# Side-chain replacements in a minibinder against HsaB

Target, the reductase subunit HsaB of an actinomycete flavin-dependent monooxygenase: MNAPEDQMWTIGGPVDAVAMRHTMAAFPSGVTILTTRLGERSVGMTISSFASVSICPPLLLQCVARGAGSLPAFRIGGSVAVNILARDQAHLAHRFASKVENRFEGVEFDTDDNGCPVLAGAAASVSGFIDRIYDAGDHVILLIRACVVRRDETLPLLYYAGRMHDWMDTVGSMVAS

Starting design, a 74-residue minibinder: SEIEAKADAASEAIREAVQAGDKEKAVNLYLDFVQNPELEPYLLGFLMLVDSNPSFGRLGDYVSKDERVNEVFR

Predicted starting complex, target first:
């Protein structure tokens, strides 16, 4: 960290892309891979935007850039699985965000009742369908109805300040203060 | 951080090479980034930026079948 920048935070000004990304990076998140089945082809993409929306009915959201190559696979009424990655799955986060064509080659997954990949070892997963899609500037918001949920006891992958973190580093730093 | 600034500069250099249509430079700079262990903590942010930002539009065409790139993400 640069000491002057740490002590001289940006004092109010126009919200450009740099300022927006910098400010949003203050909010920690998990990492997900959103999957679907399109005919015989499995499709998946890494998404860090995720929020619980409603308990009754059970709804969650994910935000997808309009430029994302996989976006056309995610349509209203389409079946999806949301895979919340575990702490040891950073390599899957990279792979499903990359431009490689064979994202699923060598990846262990089961299929849910609708054919969507459910990644082995994920911290949690949700099978459901896309209920609505909302325009939101340079993204769309996918509103997803959850039909089946699964949870493991493993710790999730952490994403904060533009990078993935290990639980030992994060917990140790907080405790040591 | 110094490493974050280095990752940002590398990302911008790749974007500029793609915008200039310089395929060979864009591929080489991309490989320098994705193979660099020092930059690995910022790799996910870069990959998601490339997927979302239209100014990187042709990068996928350049690198998607490159064996060196595929080895990184195997």
């Amino acid at each position: 960290m640069n000491a002057p920048e740490d002590q001289m935070w940006t004092i109010g000004g126009p919200v450009d892309a740099v300022a927006m990304r910098h400010t949003m990076a203050a909010f920690p998140s998990g990492v997900t891979i959103l999957t679907t089945r399109l005919g015989e082809r499995s499709v998946g993409m890494t998404i860090s935007s995720f929020a619980s929306v409603s308990i009754c009915p059970p709804l969650l959201l994910q935000c997808v850039a309009r430029g994302a190559g996989s976006l056309p696979a995610f349509r209203i009424g389409g079946s999806v699985a949301v895979n919340i990655l575990a702490r040891d799955q950073a390599h899957l986060a990279h792979r499903f965000a990359s431009k490689v064509e064979n994202r699923f080659e060598g990846v262990e997954f089961d299929t849910d009742d609708n054919g969507c990949p459910v990644l082995a070892g994920a911290a949690a997963s949700v099978s459901g369908f896309i209920d609505r899609i909302y325009d939101a500037g340079d993204h769309v918001i996918l509103l997803i109805r959850a039909c089946v949920v699964r949870r493991d006891e493993t710790l999730p992958l952490l994403y904060y300040a533009g990078r993935m973190h290990d639980w030992m580093d994060t917990v140790g730093s907080m405790v040591a203060s | 951080s110094e490493i974050e600034a280095k990752a940002d500069a590398a990302s911008e250099a790749i974007r500029e090479a793609v915008q200039a249509g310089d395929k060979e430079k864009a591929v080489n700079l991309y490989l320098d980034f994705v193979q660099n262990p020092e930059l690995e903590p910022y790799l996910l942010g870069f990959l998601m930026l490339v997927d979302s930002n239209p100014s990187f539009g042709r990068l996928g065409d350049y690198v998607s079948k490159d064996e060196r790139v595929n080895e990184v993400f195997r």

The site includes a short target helix (A93 to A97), the loop that follows it, and a second loop spanning Y159 to M164. Helix 3 of the starting binder lies across the short helix and the second loop, while helices 4 and 5 meet the stretch from target H94 to E101. All structures and binding outcomes are computational predictions, without experimental support.

## V to L at position 63

The predicted verdict on V to L at position 63 is reduced binding relative to the starting design. Binder V63, in helix 4, only grazes target K99, whereas leucine rests against it. Binder N70 gains a hydrogen bond to the target E101 backbone, but binder E40 leaves target H94. These contacts do not clearly explain the decline, and the starting design is kept.

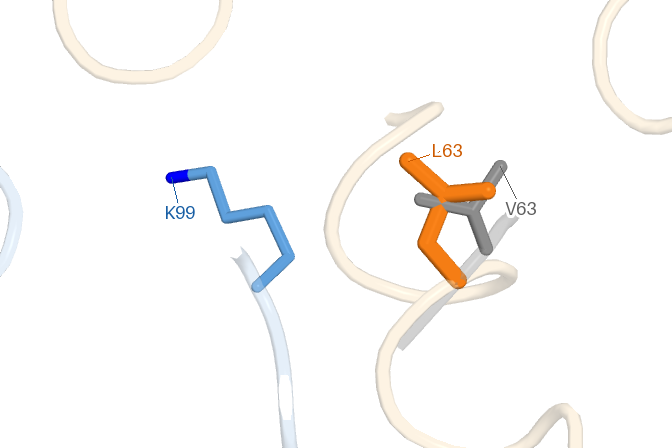
V to L at position 63 beside target K99, with the old side chain gray, the new one orange and the target blue. These views use one predicted model apiece and draw its polar contacts as dashes; a bond that most other predictions lack is treated as absent in the text.

## L to V at position 47

In silico, L to V at position 47 should greatly lower affinity. Binder L47, in helix 3, lies against target H94, A97 and S98; the shorter valine no longer reaches H94. Binder L44 also loses that histidine, and binder D51 parts from target A68 and K99. Leucine's reach may help seat the helix, and it is retained.

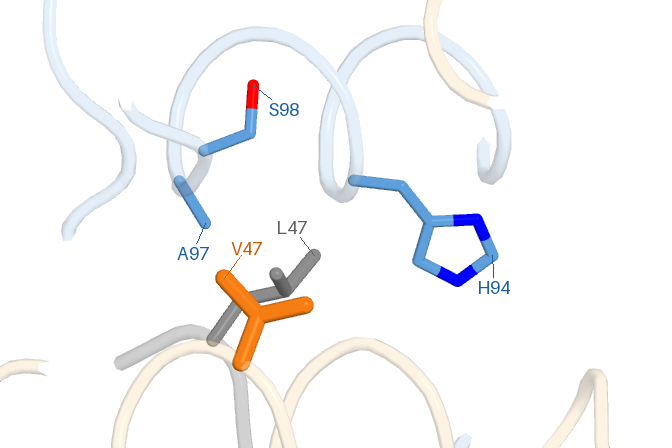
L to V at position 47, with target H94, A97 and S98.

## L to A at position 43

L to A at position 43 is predicted to give a worse binder. Binder L43, in helix 3, covers part of target H94, which alanine scarcely reaches, and binder L47 loses target S98. The lost packing seems to outweigh gains such as a hydrogen bond from binder E40 to target H94. The replacement is dropped.

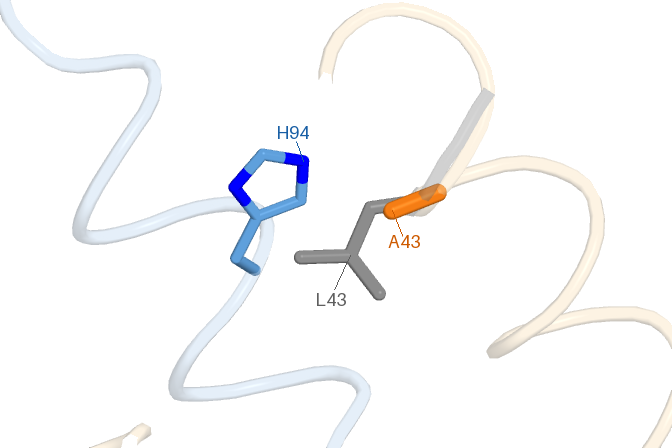
L to A at position 43, with target H94.

## E to D at position 40

With E to D at position 40, the design is expected to bind less strongly. Aspartate keeps the charge of this helix 3 residue but is one methylene shorter, and its contact with target H94 becomes marginal. Side-chain length therefore appears to matter. Although binder V63 gains contact with target K99, the starting design stays.

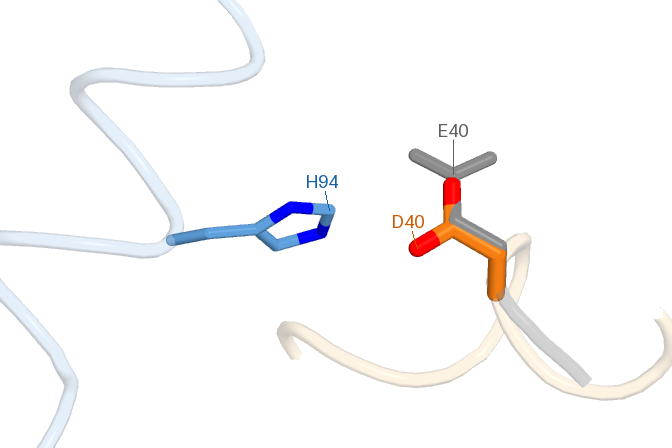
E to D at position 40, with target H94.

## D to A at position 51 and V to R at position 69

Versus the best design so far, the variant with D to A at position 51 and V to R at position 69 is predicted to be much weaker. Binder D51 originally touches target A68, hydrogen-bonds to the target G69 backbone and forms a salt bridge with target K99; binder V69 only brushes target V100. The variant cannot be placed reliably on the target, so its contacts are unknown. Neither replacement can be singled out, and both are discarded.

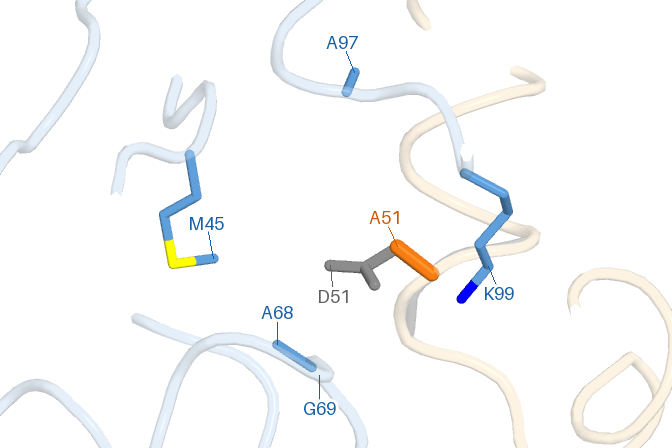
D to A at position 51, with the variant overlaid on the earlier design's pose near target A68, G69 and K99.

## L to D at position 49 and D to R at position 51

The computed verdict on L to D at position 49 with D to R at position 51 is improved binding. Binder R51 keeps the contact with target A68 and, in place of aspartate's bonds to target G69 and K99, lies against target M45 and hydrogen-bonds to the target T46 backbone. Arginine suits this arrangement, having a long stem and a hydrogen-donating tip. Binder L49 had skimmed target R21; D49 has no stable partner.

Binder D61 now supplies the salt bridge to target K99, and binder P41 forms a backbone hydrogen bond with target M164, although binder L44 loses target H94. The replacements are not tested separately, so the gain belongs to the pair. Both are carried forward.

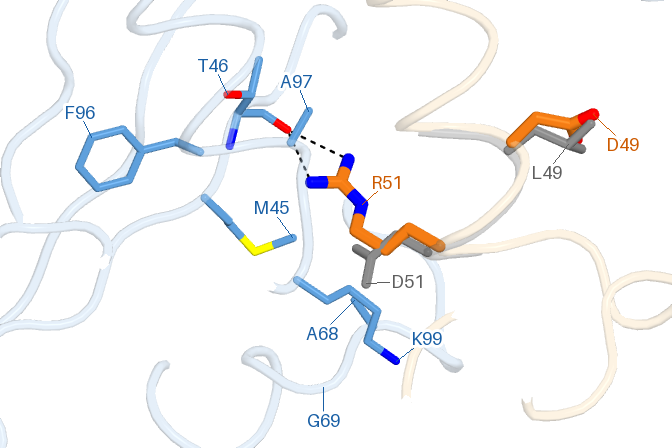
D to R at position 51 and L to D at position 49, with target M45, T46, A68, G69 and K99.

## R to H at position 74

In silico, R to H at position 74 should raise affinity. The binder's terminal arginine makes only glancing contact with target R95, whereas histidine hydrogen-bonds to the target E101 backbone. A compact polar ring plausibly fits this target loop better than a long, flexible side chain. The replacement joins the best design so far.

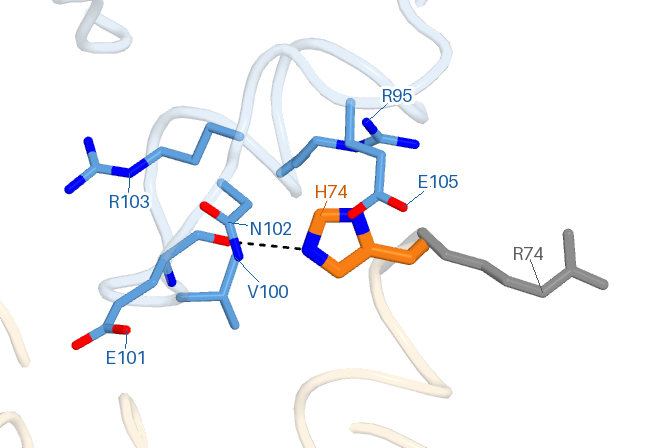
R to H at position 74, with target R95, V100, E101 and N102.

## M to L at position 48

M to L at position 48 is predicted to be a roughly neutral change. Binder M48 contacts target Y159, while leucine contacts target A97 instead. One hydrophobic contact apparently substitutes for the other, and methionine stays.

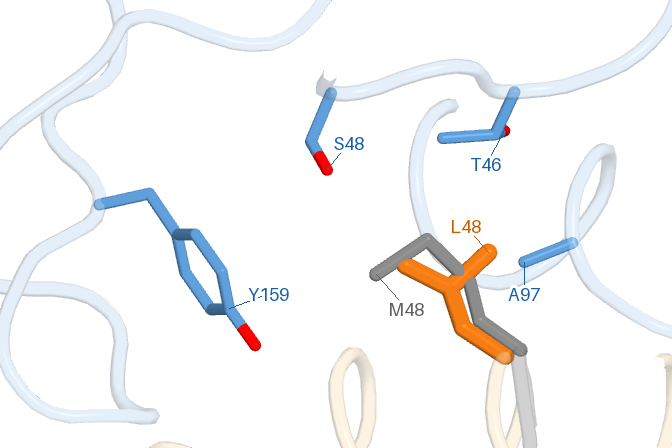
M to L at position 48, with target T46, S48, A97 and Y159.

## F to S at position 73

With F to S at position 73, the design is expected to bind far less strongly. Binder F73, in helix 5, nestles among target H94, R95, S98 and V100, and its backbone hydrogen-bonds to R95. Serine holds none of these contacts, probably because it lacks the ring's broad nonpolar surface. Neighboring contacts with target K99 and E101 also rearrange. The variant is set aside.

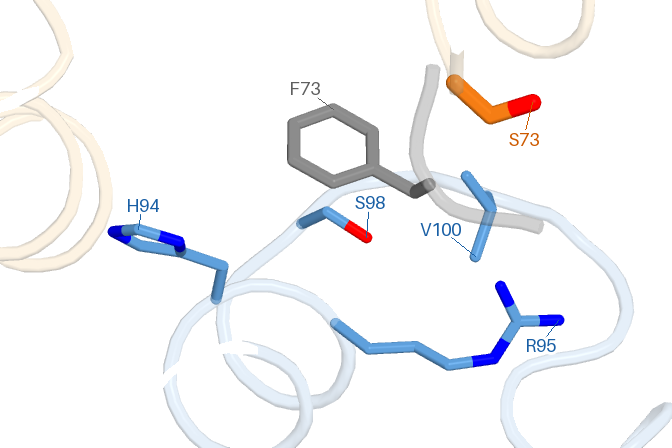
F to S at position 73, with target H94, R95, S98 and V100.

## L to W at position 44 and R to G at position 51

Versus the best design so far, the variant with L to W at position 44 and R to G at position 51 is modelled as much weaker. Binder W44 keeps leucine's contacts with target V31, Y159 and M164, loses target A93, and adds target T46, I47, S48 and A97. Glycine gives up all the contacts of binder R51, and binder D61 loses its salt bridge. Crowding by tryptophan, loss of arginine or a looser helix 3 could each contribute. Neither replacement is kept.

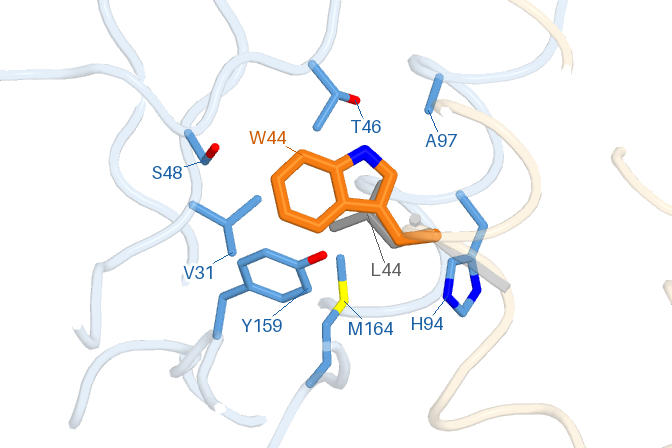
L to W at position 44, with target V31, T46, S48, A97, Y159 and M164.

## F to D at position 73

The predicted verdict on F to D at position 73 is sharply reduced binding. Aspartate makes no lasting contact with the target patch that phenylalanine covers, where burying a charge would probably be costly. The bonds from binder P41 to target M164 and from binder D61 to target K99 also disappear. Phenylalanine is retained.

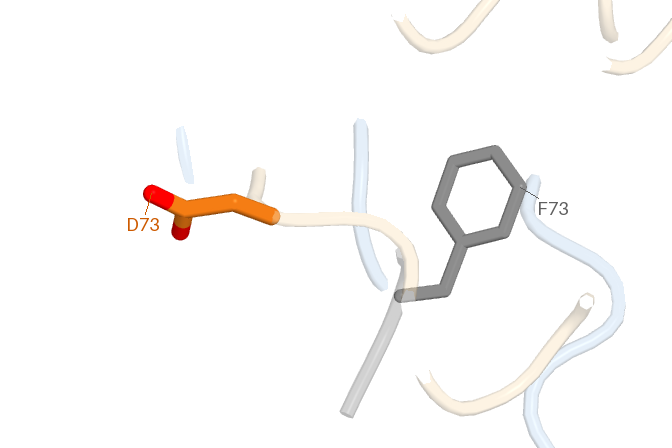
F to D at position 73, with the old binder overlaid on the new pose.

## P to W at position 41 and F to T at position 73

In silico, P to W at position 41 with F to T at position 73 should greatly lower affinity. Binder W41 preserves proline's contact with target R163 and backbone bond to target M164, and adds packing against target M164 and H165. Binder T73 loses the phenylalanine contacts. The serine and aspartate results suggest that this loss could suffice, leaving tryptophan's own effect unknown. Both replacements are dropped.

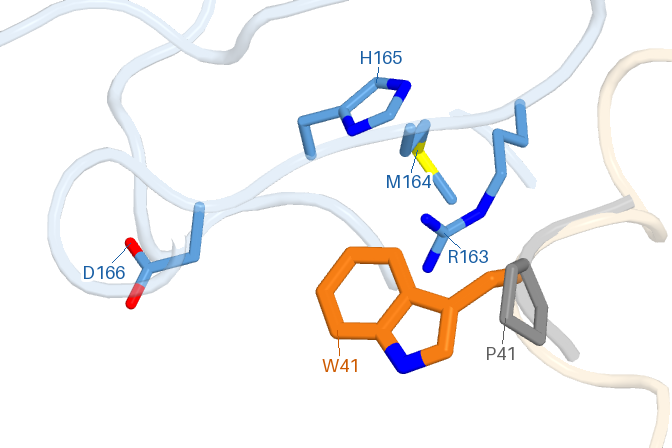
P to W at position 41, with target R163, M164, H165 and D166.

## N to Y at position 70

N to Y at position 70 is computed to leave binding about the same. Binder N70, in helix 5, sits at the fringe of target V100 and E101, while tyrosine reaches target E105 with a hydrogen bond. That bond may do little more than replace bonds to water. Asparagine stays.

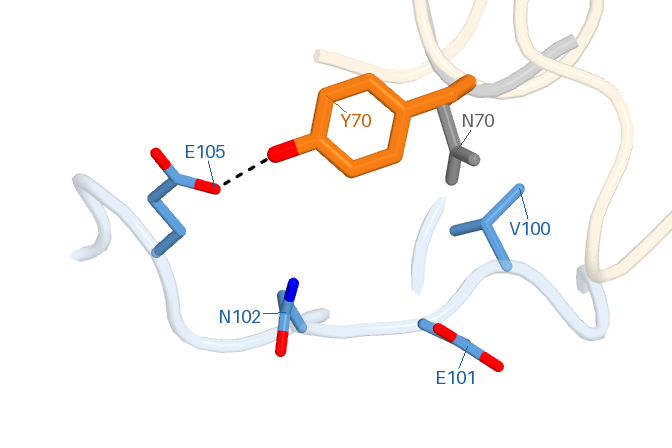
N to Y at position 70, with target V100, E101, N102 and E105.

## S to W at position 64

With S to W at position 64, the design is predicted to bind far less strongly. Binder S64, in helix 4, sits against target K99; tryptophan keeps that contact and adds target E101. The contacts do not explain the loss, though the bulky ring may be hard to accommodate. Serine is kept.

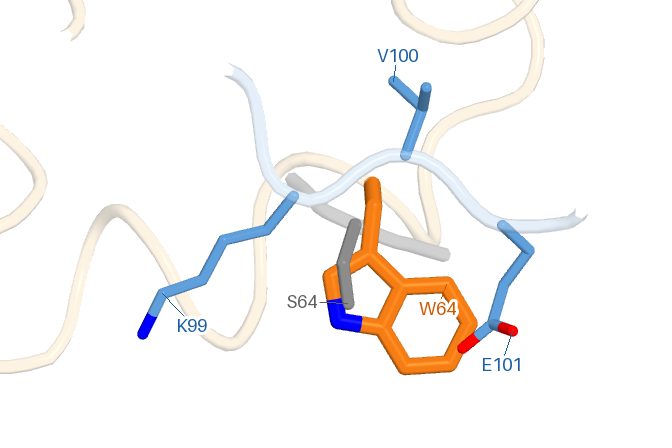
S to W at position 64, with target K99, V100 and E101.

## L to K at position 43 and H to Y at position 74

Versus the best design so far, the variant with L to K at position 43 and H to Y at position 74 is expected to be much weaker. Binder K43 still meets target H94 but brings a charge to a formerly nonpolar position. Binder Y74 exchanges the bond to the target E101 backbone for one to the N102 backbone, and lies against target V100, N102 and E105. Binder D61 loses its salt bridge. Either replacement could be responsible, and neither is adopted.

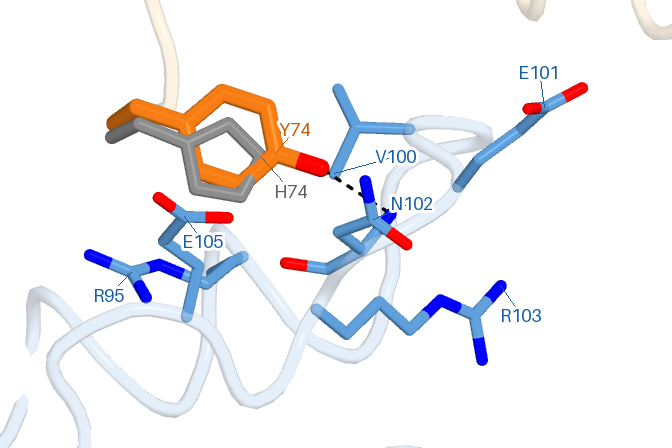
H to Y at position 74, with target V100, E101, N102 and E105.

## L to R at position 47 and M to F at position 48

The computed verdict on L to R at position 47 with M to F at position 48 is greatly reduced binding. Beforehand, binder L47 contacts target H94, A97 and S98, and binder M48 contacts target Y159. The variant yields no trustworthy binding geometry, so disruption by added charge and bulk is only a conjecture. The pair is discarded.

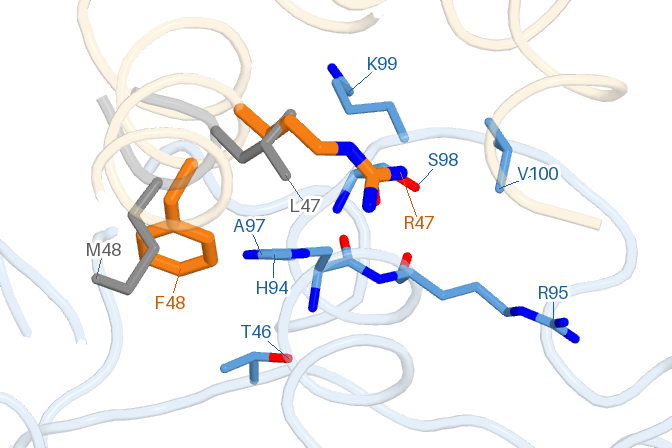
L to R at position 47 and M to F at position 48, with the variant overlaid on the earlier design's pose near target T46, H94, A97 and S98.

## L to M at position 47 and S to R at position 52

In silico, L to M at position 47 with S to R at position 52 should lower affinity steeply. Methionine keeps leucine's target partners. Binder S52 lightly touches target A65, whereas R52 approaches the likewise positive target R21, and binder Y42 loses target G162. Repulsion is a plausible cause, but an effect of methionine cannot be excluded. Neither replacement is carried forward.

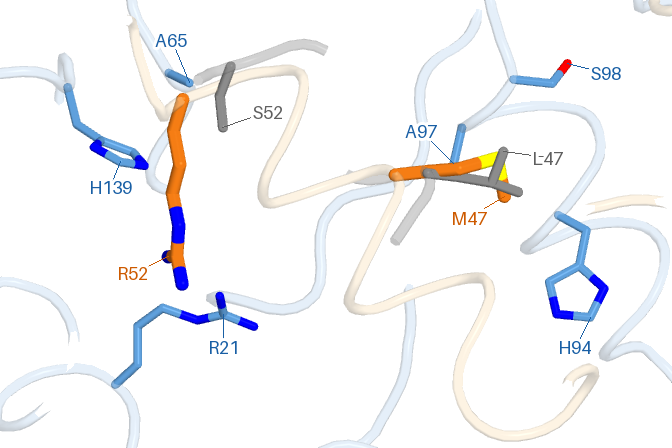
L to M at position 47 and S to R at position 52, with target R21, A65, H94, A97 and S98.

## F to V at position 73

F to V at position 73 is predicted to give a far worse binder. Valine, although nonpolar, sustains none of phenylalanine's contacts, and binder P41, D61 and H74 lose their polar bonds to the target. Hydrophobicity alone seems insufficient without the ring's size and shape, and the variant is rejected.

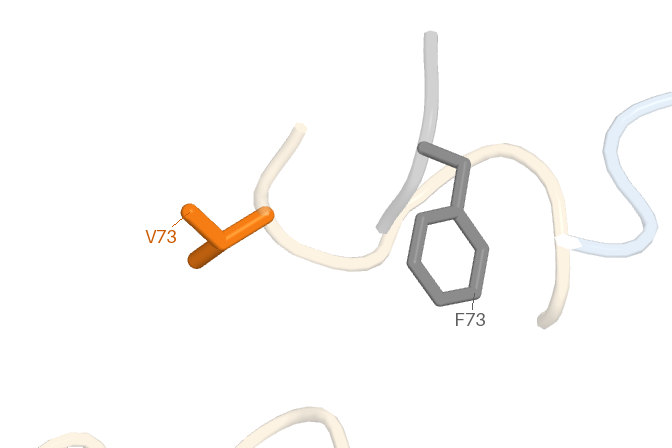
F to V at position 73, with the old binder overlaid on the new pose.

## Final design

The best design overall carries L to D at position 49, D to R at position 51 and R to H at position 74. It is predicted to bind better than the starting design, with a confidently modelled interface.

Final sequence: SEIEAKADAASEAIREAVQAGDKEKAVNLYLDFVQNPELEPYLLGFLMDVRSNPSFGRLGDYVSKDERVNEVFH

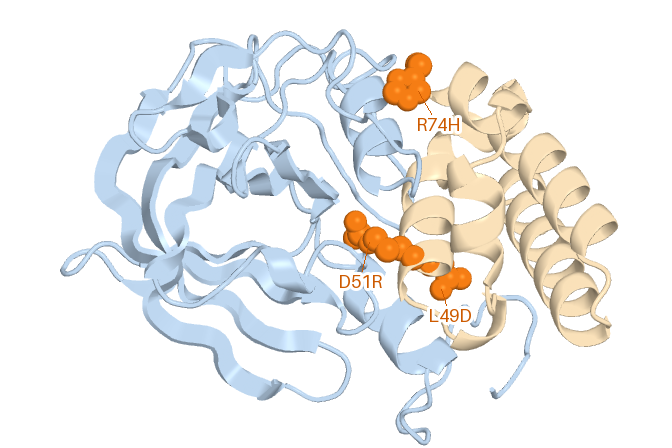
The final complex, with the target pale blue, the binder pale orange and side chains that differ from the start as orange spheres.

## What the predictions favor against HsaB

The predictions favor a nonpolar face on binder helix 3. Binder L43 and L47 meet the target helix around H94, and shortening either is unfavorable. Binder L44 lies against target V31, A93, Y159 and M164, while position 48 accepts methionine or leucine. Nearby, glutamate is preferred to aspartate at position 40, and binder P41 and Y42 engage the target loop around R163. Binder F73 appears to be an anchor needing a large aromatic side chain, since serine, aspartate and valine each cause a large predicted loss.

Around this core, the favored polar groups bond to the target backbone: binder H74 to target E101, and binder R51, introduced together with D49, to target T46. Target K99 is met by the acidic binder D61 and the small binder S64.

The predictions argue against leucine at position 63 and especially tryptophan at position 64. Positive charge at positions 43, 47, 52 and 69, and very small residues at position 51, also warrant caution, although each appears only alongside another replacement. Added contacts alone do not ensure better predicted binding, so the packing around target H94 is worth preserving first.